Researcher: What is the starting design, and how does it sit? The target is an acyl-CoA thioesterase from Bacillaceae, and the binder is a 74-residue minibinder.

Target: MRKTMINTEVLFHDCDPTGYTHSSQHFLWFEQGRIKLLKEANINLSLVKDFNFMTVESYCKYKNAIRFGDLLVVETVLKQTEINRIIEFDYKIKKRLGGAEVANGKTKHVLTNMEGKLIPKIPVTIKDKLMRYLEGE

Starting binder: MKISVIESNGYLVASMRLPDNKGLIIILLKLGLKLVEDVVPDNSDESSVSKPPSPEYKELVEEVKRVLRERAAQ

Co-folded model of the target and the binder:
Amino acid sequence: MRKTMINTEVLFHDCDPTGYTHSSQHFLWFEQGRIKLLKEANINLSLVKDFNFMTVESYCKYKNAIRFGDLLVVETVLKQTEINRIIEFDYKIKKRLGGAEVANGKTKHVLTNMEGKLIPKIPVTIKDKLMRYLEGE
Amino acid sequence: MKISVIESNGYLVASMRLPDNKGLIIILLKLGLKLVEDVVPDNSDESSVSKPPSPEYKELVEEVKRVLRERAAQ
């Protein structure tokens, strides 16, 4: 199963005054991993003019506290189910040292047109790029 | 121990603190799209190749589904 990896670090502005991260920050790390994965699939969201990726579900399970200065890896996996209407990703956040999993997550996305209207089936061009990513190694 | 499900800014925000201080689960679900509401965490039913979610996640998902059914009945 292909994984896309991002290295990151818990920064001061990611944290409250006690040094623990805000719970919303993990979703931003998931987004960074997802964007890199899409680039590896030849989908650059900053250049796409025909569609918007709309996040319709986000999930995060916070397993272990992380603090300012912790070094992290974010593992992103495109789900290998048939991609027809919804694009789904799984995530794990691990400490780089020791490999302890500190969180895991899942997001679901749909495509909308530039007016925000749902595109009910994922276009073949996008589906083909995602399938090629899954078939790559 | 307690499940919270609230509506905020077009999202359903569901959270659950896990027993024994084992952490927190948060789900954000965008409201107002038929497709999304019809497929509300359907992968939690273990239809995908991914590992099935924990019993705690399933409990949270069932509460989310209950709230969505109540919302639709209003």
């Amino acid at each position: 199963m292909r994984k896309t990896m991002i290295n990151t670090e818990v920064l001061f502005h990611d944290c409250d005054p006690t040094g623990y991260t805000h719970s919303s920050q993990h979703f931003l790390w998931f987004e960074q991993g997802r964007i890199k994965l899409l680039k590896e699939a030849n989908i650059n969201l900053s250049l796409v003019k025909d569609f918007n990726f709309m996040t319709v579900e986000s999930y995060c399970k916070y397993k272990n506290a992380i603090r300012f200065g912790d070094l992290l890896v974010v593992e992103t996996v495109l789900k290998q189910t048939e991609i027809n209407r919804i694009i789904e990703f799984d995530y794990k956040i691990k400490k780089r040292l020791g490999g302890a999993e500190v969180a895991n997550g899942k997001t679901k996305h749909v495509l909308t047109n530039m007016e925000g209207k749902l595109i009910p089936k994922i276009p073949v061009t996008i589906k083909d790029k995602l399938m090629r990513y899954l078939e790559g190694e | 121990m307690k499940i919270s499900v609230i509506e905020s800014n077009g999202y359903l925000v569901a959270s659950m603190r896990l027993p024994d201080n084992k952490g927190l689960i948060i789900i954000l679900l965008k409201l107002g799209l038929k497709l999304v509401e019809d497929v509300v965490p359907d992968n939690s039913d273990e239809s995908s190749v991914s590992k099935p979610p924990s019993p705690e996640y399933k409990e949270l998902v069932e509460e989310v589904k209950r709230v969505l059914r109540e919302r639709a009945a209003q």

Modeller: All structures and outcomes here are computed, with no experimental check. The binder's third strand pairs with a target strand, its L24, I26, L28 and K30 making backbone hydrogen bonds to target Y62, C60, S58 and V56. Binder I25 packs against target Y59 and K61, and a long binder loop reaches target R85, I86 and L118.

Researcher: What does L29->E + S48->K do to the binder?

Modeller: It is predicted to be strongly deleterious, leaving no reliable pose. Strand residue L29 rests on target E57, and loop residue S48 grazes target K79. Each change could bring like charges together, though their effects can't be separated.

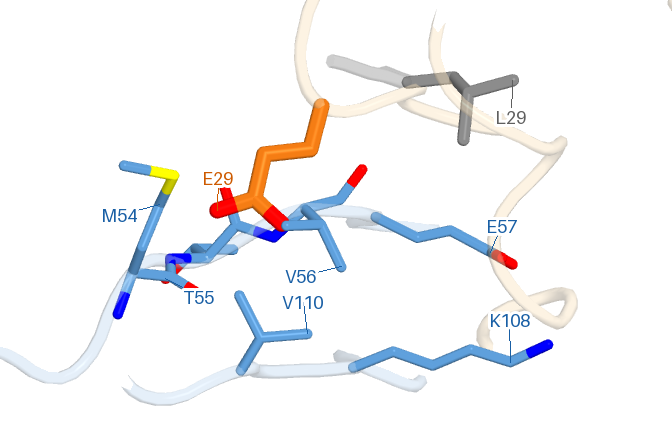
L29->E overlaid on the earlier pose near target V56, E57 and K108, with the old side chain gray, the new one orange and the target blue. Each close-up shows one of several predicted models, with close polar atoms joined by dashes; some don't hold up in repeat predictions, and the text doesn't count them.

Researcher: And L28->K + V49->Y + P52->V?

Modeller: Computed binding goes up, and this mutant becomes the working design. K28 keeps the backbone bond to target S58 and the packing on F27. In the loop, V49 has no lasting contact, whereas Y49 lies against target K3, V77, Y91 and K92. Position 52 stays off the interface. The tyrosine's broad ring plausibly helps, but it isn't tested alone.

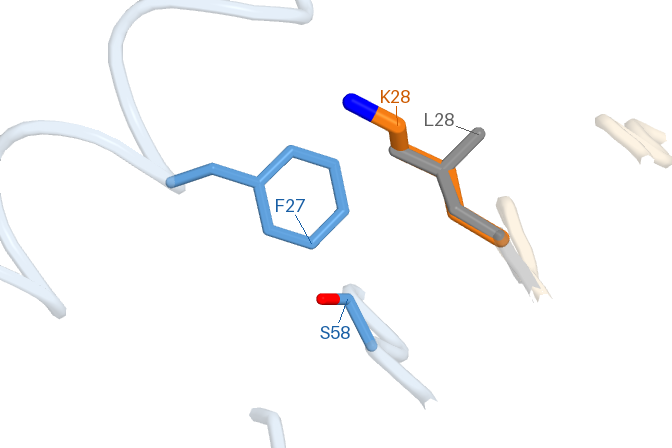
L28->K beside target F27 and S58.

Researcher: How about I25->R + K30->R + E46->I?

Modeller: Computed binding drops sharply, and the binder finds no settled position. Arginine replaces a hydrophobic contact with target Y59 and K61, perhaps repelling that lysine. R30 alters the packing on target M54 and V56, and I46 cannot make glutamate's hydrogen bond to Y59. Any of these could contribute.

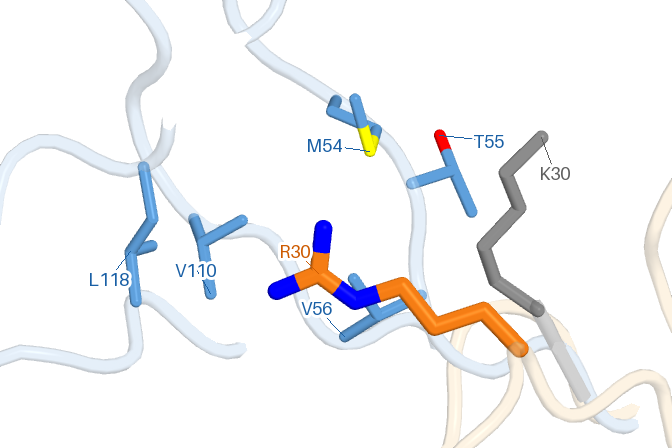
K30->R overlaid on the earlier pose near target M54, V56 and L118.

Researcher: What about N43->L, in the long loop?

Modeller: That is predicted to be beneficial, and it is carried forward. Neither side chain touches the target consistently. Binder K28 gains packing on target S58 while I26 loses it on Y62, which doesn't readily explain the gain.

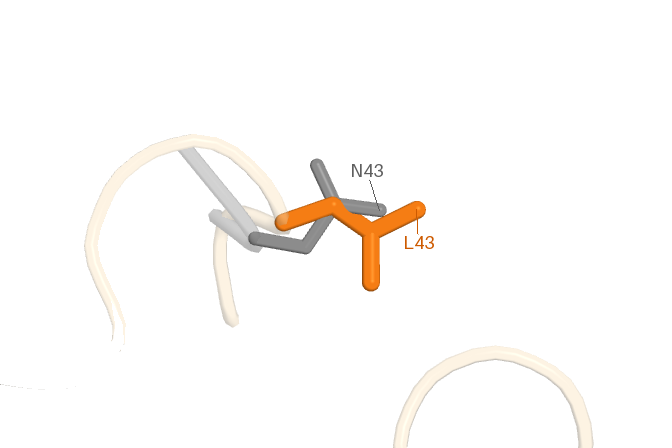
N43->L, with no target residue close enough to draw.

Researcher: How does I25->G + Y49->I fare?

Modeller: Computed binding goes down. Glycine gives up the packing on target Y59 and K61, and I49 loses the tyrosine's hold, by now on target D90, Y91 and K92. Two contact patches shrink together, so either could be responsible.

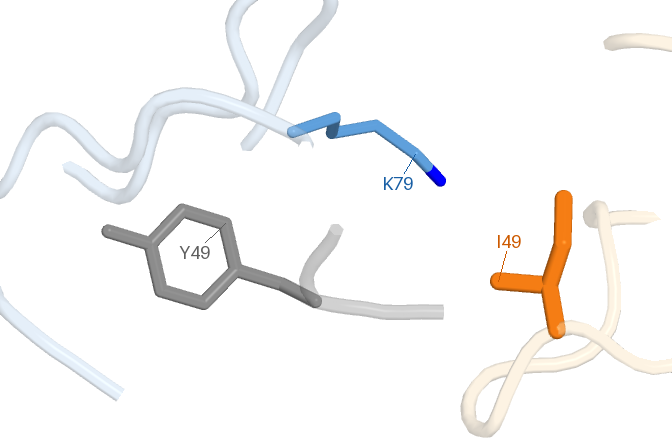
Y49->I near target K79, with the old binder laid onto the new pose.

Researcher: And Y11->R + L24->P + L35->A?

Modeller: The mutant is predicted to be highly deleterious, with no dependable pose. Y11, on the second strand, hydrogen-bonds to the backbone of target T55, and loop residue L35 packs on target L118. My main suspect is proline at 24, which lacks the amide hydrogen for strand pairing with target Y62.

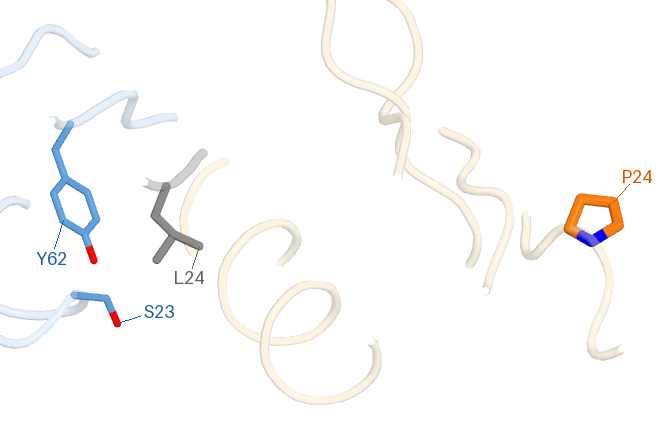
L24->P overlaid on the earlier pose beside target S23 and Y62.

Researcher: What happens with L31->P?

Modeller: Computed binding falls steeply, and no clear pose remains. L31 has no regular target contact, but it directly follows the pairing strand. Proline may bend the backbone unfavorably there or disturb the binder's fold.

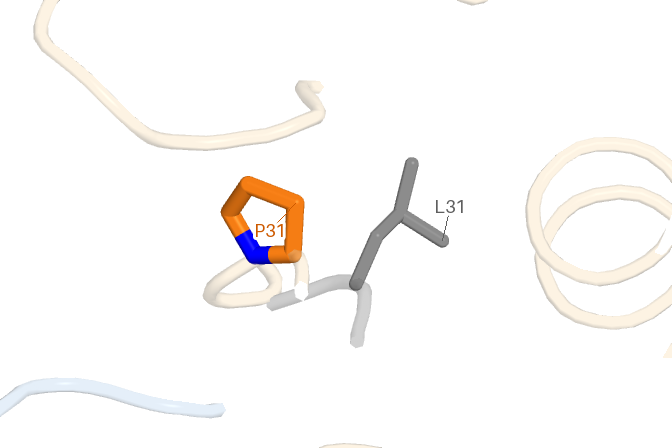
L31->P, with no target residue close enough to draw.

Researcher: And G23->L, early in the third strand?

Modeller: It is predicted to be strongly deleterious, and the docking becomes uncertain. G23 just brushes target Y62, K63 and N64. There may be no room for a side chain, or the backbone may need a shape that glycine adopts most easily.

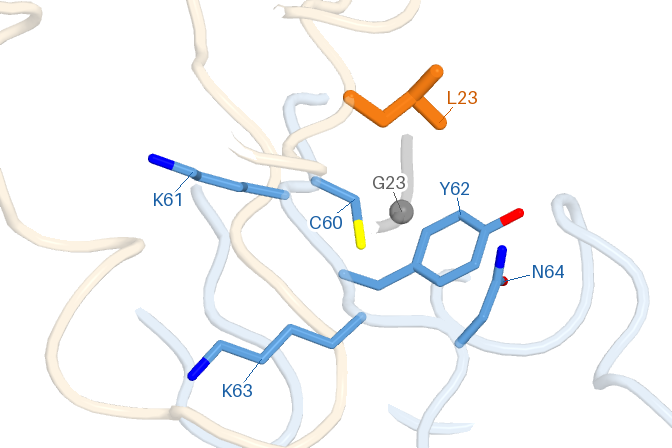
G23->L overlaid on the earlier pose along target C60 to N64.

Researcher: What does Y11->H do?

Modeller: It is predicted to be neutral, so the tyrosine stays. The shorter histidine loses the hydrogen bond to target T55, and binder K28 loses its packing on target F27 and S58. Those contacts appear dispensable.

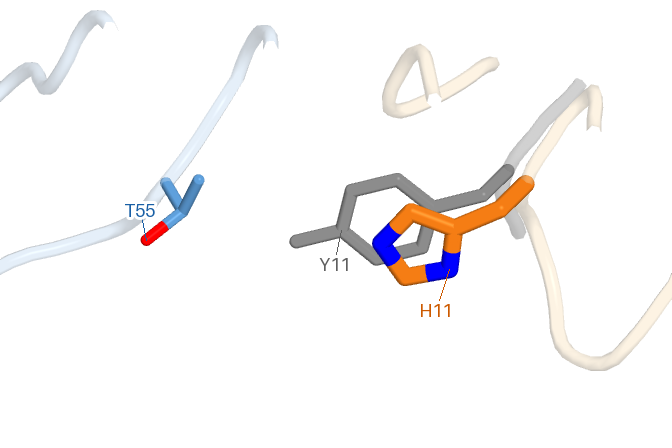
Y11->H near target T55.

Researcher: How about G23->Y?

Modeller: Computed binding goes far down, again without a trustworthy pose. An aromatic ring beside target Y62, K63 and N64 does no better than leucine, consistent with a need for glycine's small size or flexibility.

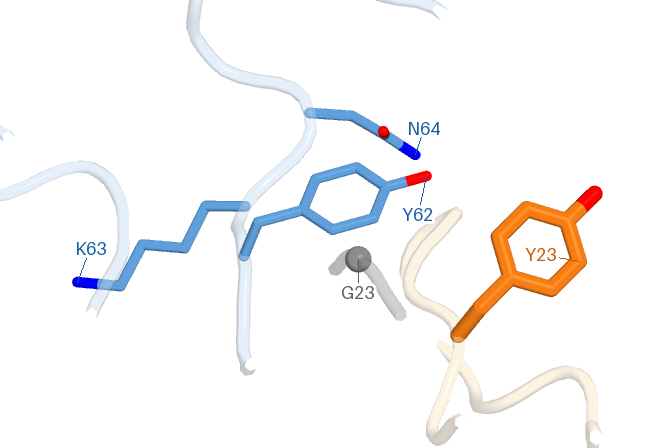
G23->Y overlaid on the earlier pose near target Y62, K63 and N64.

Researcher: And L24->F + Y57->M?

Modeller: Computed binding holds level, and neither change is kept. F24 retains the backbone bond and packing with target Y62 and adds N64. On the binder's helix, M57 packs on target Y59 as the tyrosine does. Binder D45 and E46 lose polar contacts with target K79, K106 and Y59 at no net cost.

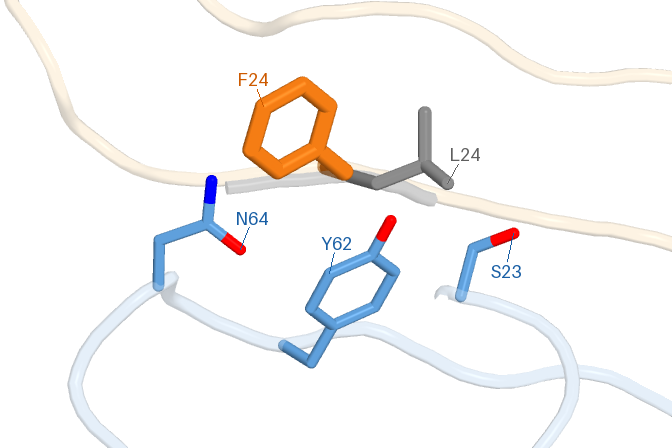
L24->F beside target S23, Y62 and N64.

Researcher: What about reversing a charge with K28->E?

Modeller: The change is predicted to be neutral, and K28 remains. Glutamate still bonds through its backbone to target S58 and packs on F27. Leucine, lysine and glutamate all manage this, suggesting that the backbone matters more here than charge.

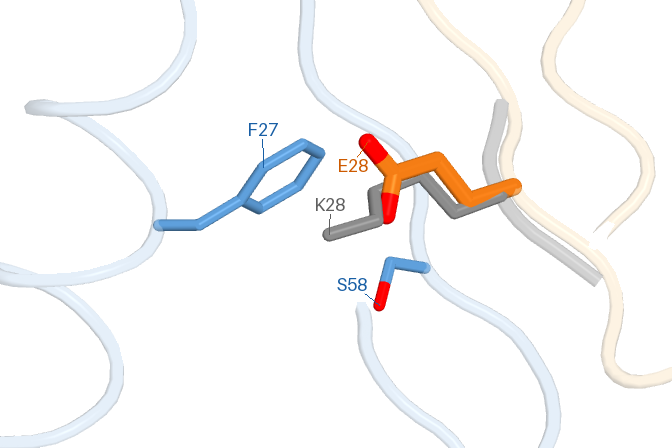
K28->E beside target F27 and S58.

Researcher: How does L24->F + L29->N + P41->V turn out?

Modeller: It is predicted to be severely deleterious, with no convincing pose. F24 is tolerated in the other mutant carrying it, which points toward the remaining changes. N29 replaces the leucine packed on target E57 with a polar residue that suits strands less well. V41 removes a proline that grazes E57 and may stiffen the loop.

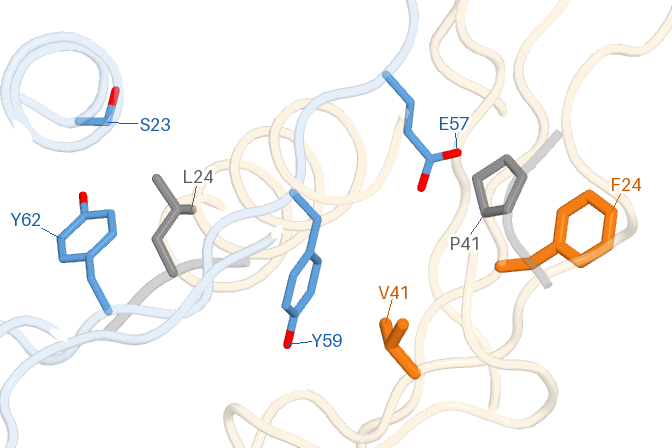
L24->F and P41->V overlaid on the earlier pose near target E57, Y59 and Y62.

Researcher: And G23->N + E37->W?

Modeller: Computed binding goes down a long way, although a pose survives. N23 only skims target K61, Y62 and K63. In the loop, W37 loses glutamate's salt bridge to target R85 and finds no replacement. Losing G23 is costly by itself in other mutants, so the salt bridge's share is unclear.

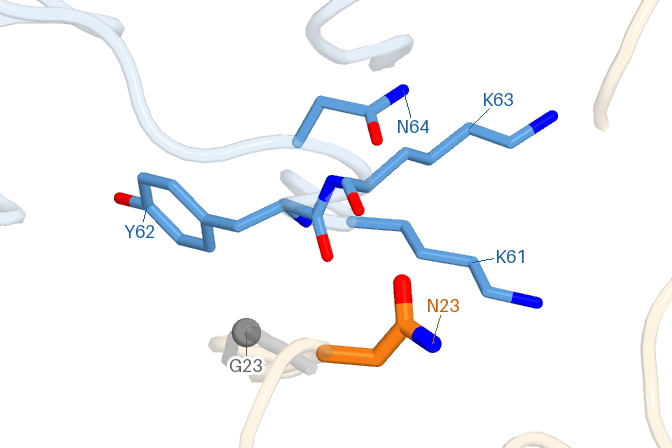
G23->N beside target K61, Y62, K63 and N64.

Researcher: What does K22->L + L33->R give?

Modeller: Computed binding plunges, and the binder can't be placed with confidence. K22, on the third strand, makes only glancing contact with target Y62, K63 and N64. Loop residue L33 packs on target M54 and V56, a hydrophobic patch that probably suits arginine poorly, though neither change is isolated.

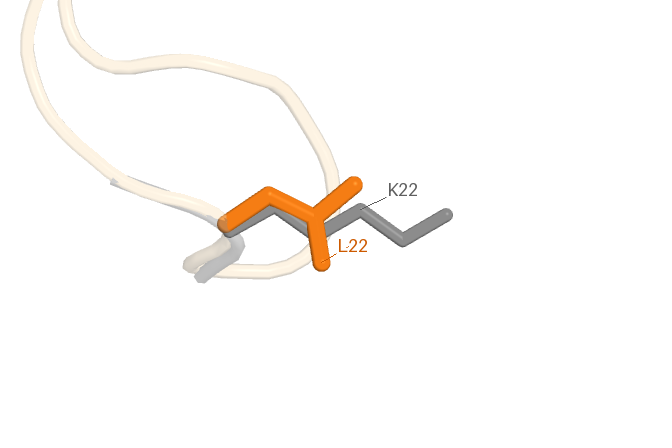
K22->L overlaid on the earlier pose, with no target residue close enough to draw.

Researcher: What about L24->S?

Modeller: It is predicted to be beneficial and joins the working design. Serine keeps both the backbone bond and the packing with target Y62. Binder I26 regains Y62, S48 hydrogen-bonds to target K79, and Y49 reaches target N104, while D45 loses its salt bridge to K79. The smaller side chain may let the strand settle differently, though bulky phenylalanine is also tolerated.

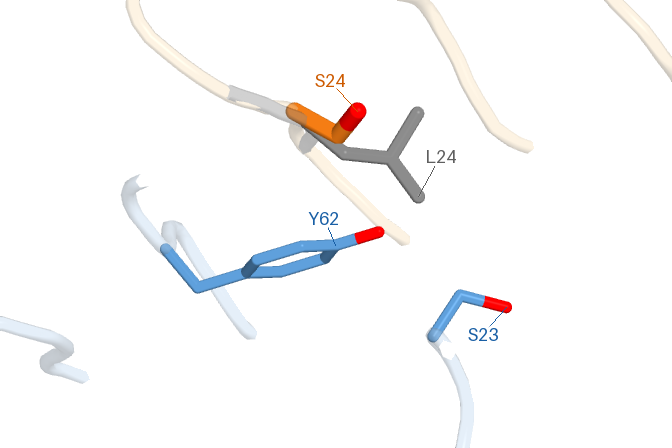
L24->S beside target S23 and Y62.

Researcher: And K22->D + K51->F?

Modeller: Computed binding goes up, and both changes are kept. D22 stays marginal, though a negative charge may suit nearby target K63. In the loop, K51 has no stable contact, whereas F51 packs on target Y59 and K106. Binder D42 also gains a salt bridge to target K108, and L43 now meets target E57. The new aromatic packing is a plausible cause, but the credit can't be divided.

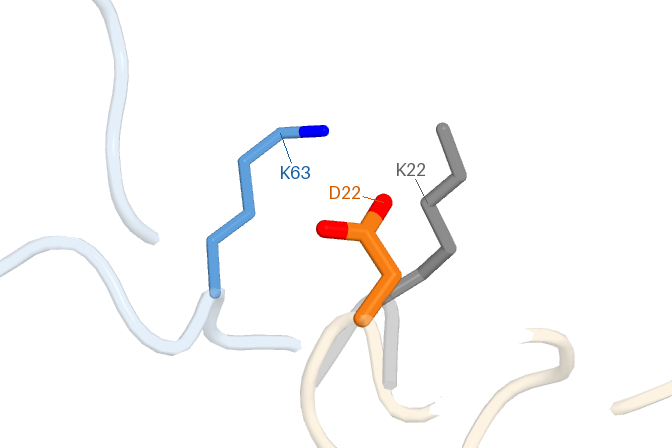
K22->D near target K63.

Researcher: Which design comes out best overall?

Modeller: That last mutant, which carries K22->D + L24->S + L28->K + N43->L + V49->Y + K51->F + P52->V. It has a confidently modelled interface and is predicted to bind far better than the start.

Final binder: MKISVIESNGYLVASMRLPDNDGSIIIKLKLGLKLVEDVVPDLSDESSYSFVPSPEYKELVEEVKRVLRERAAQ

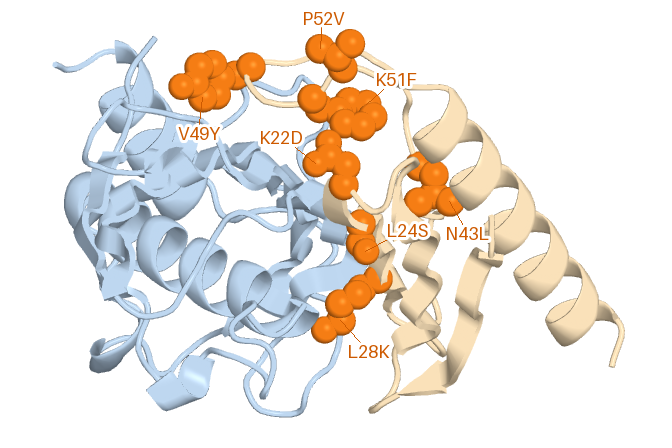
The whole final complex, with the target pale blue, the binder pale orange and side chains that differ from the start as orange spheres.

Researcher: So what does this target want from a binder?

Modeller: The predictions favor an unbroken strand, with binder positions 24, 26, 28 and 30 bonding to the backbone of target Y62, C60, S58 and V56. Serine does best among the residues tried at 24, position 28 accepts either charge, and 23 calls for glycine.

They also favor keeping hydrophobic I25 against target Y59 and K61, L29 against E57, and L33 against V56. In the loop, they favor leucine at 43 and aromatic rings at 49, against target K3, V77, D90 and K92, and at 51, against Y59 and K106. Apart from L43, the support for these comes from combined changes.

The things to avoid, on these predictions, are proline in or just after the pairing strand, a side chain at 23, and probably charged or polar replacements at 25, 29 and 33.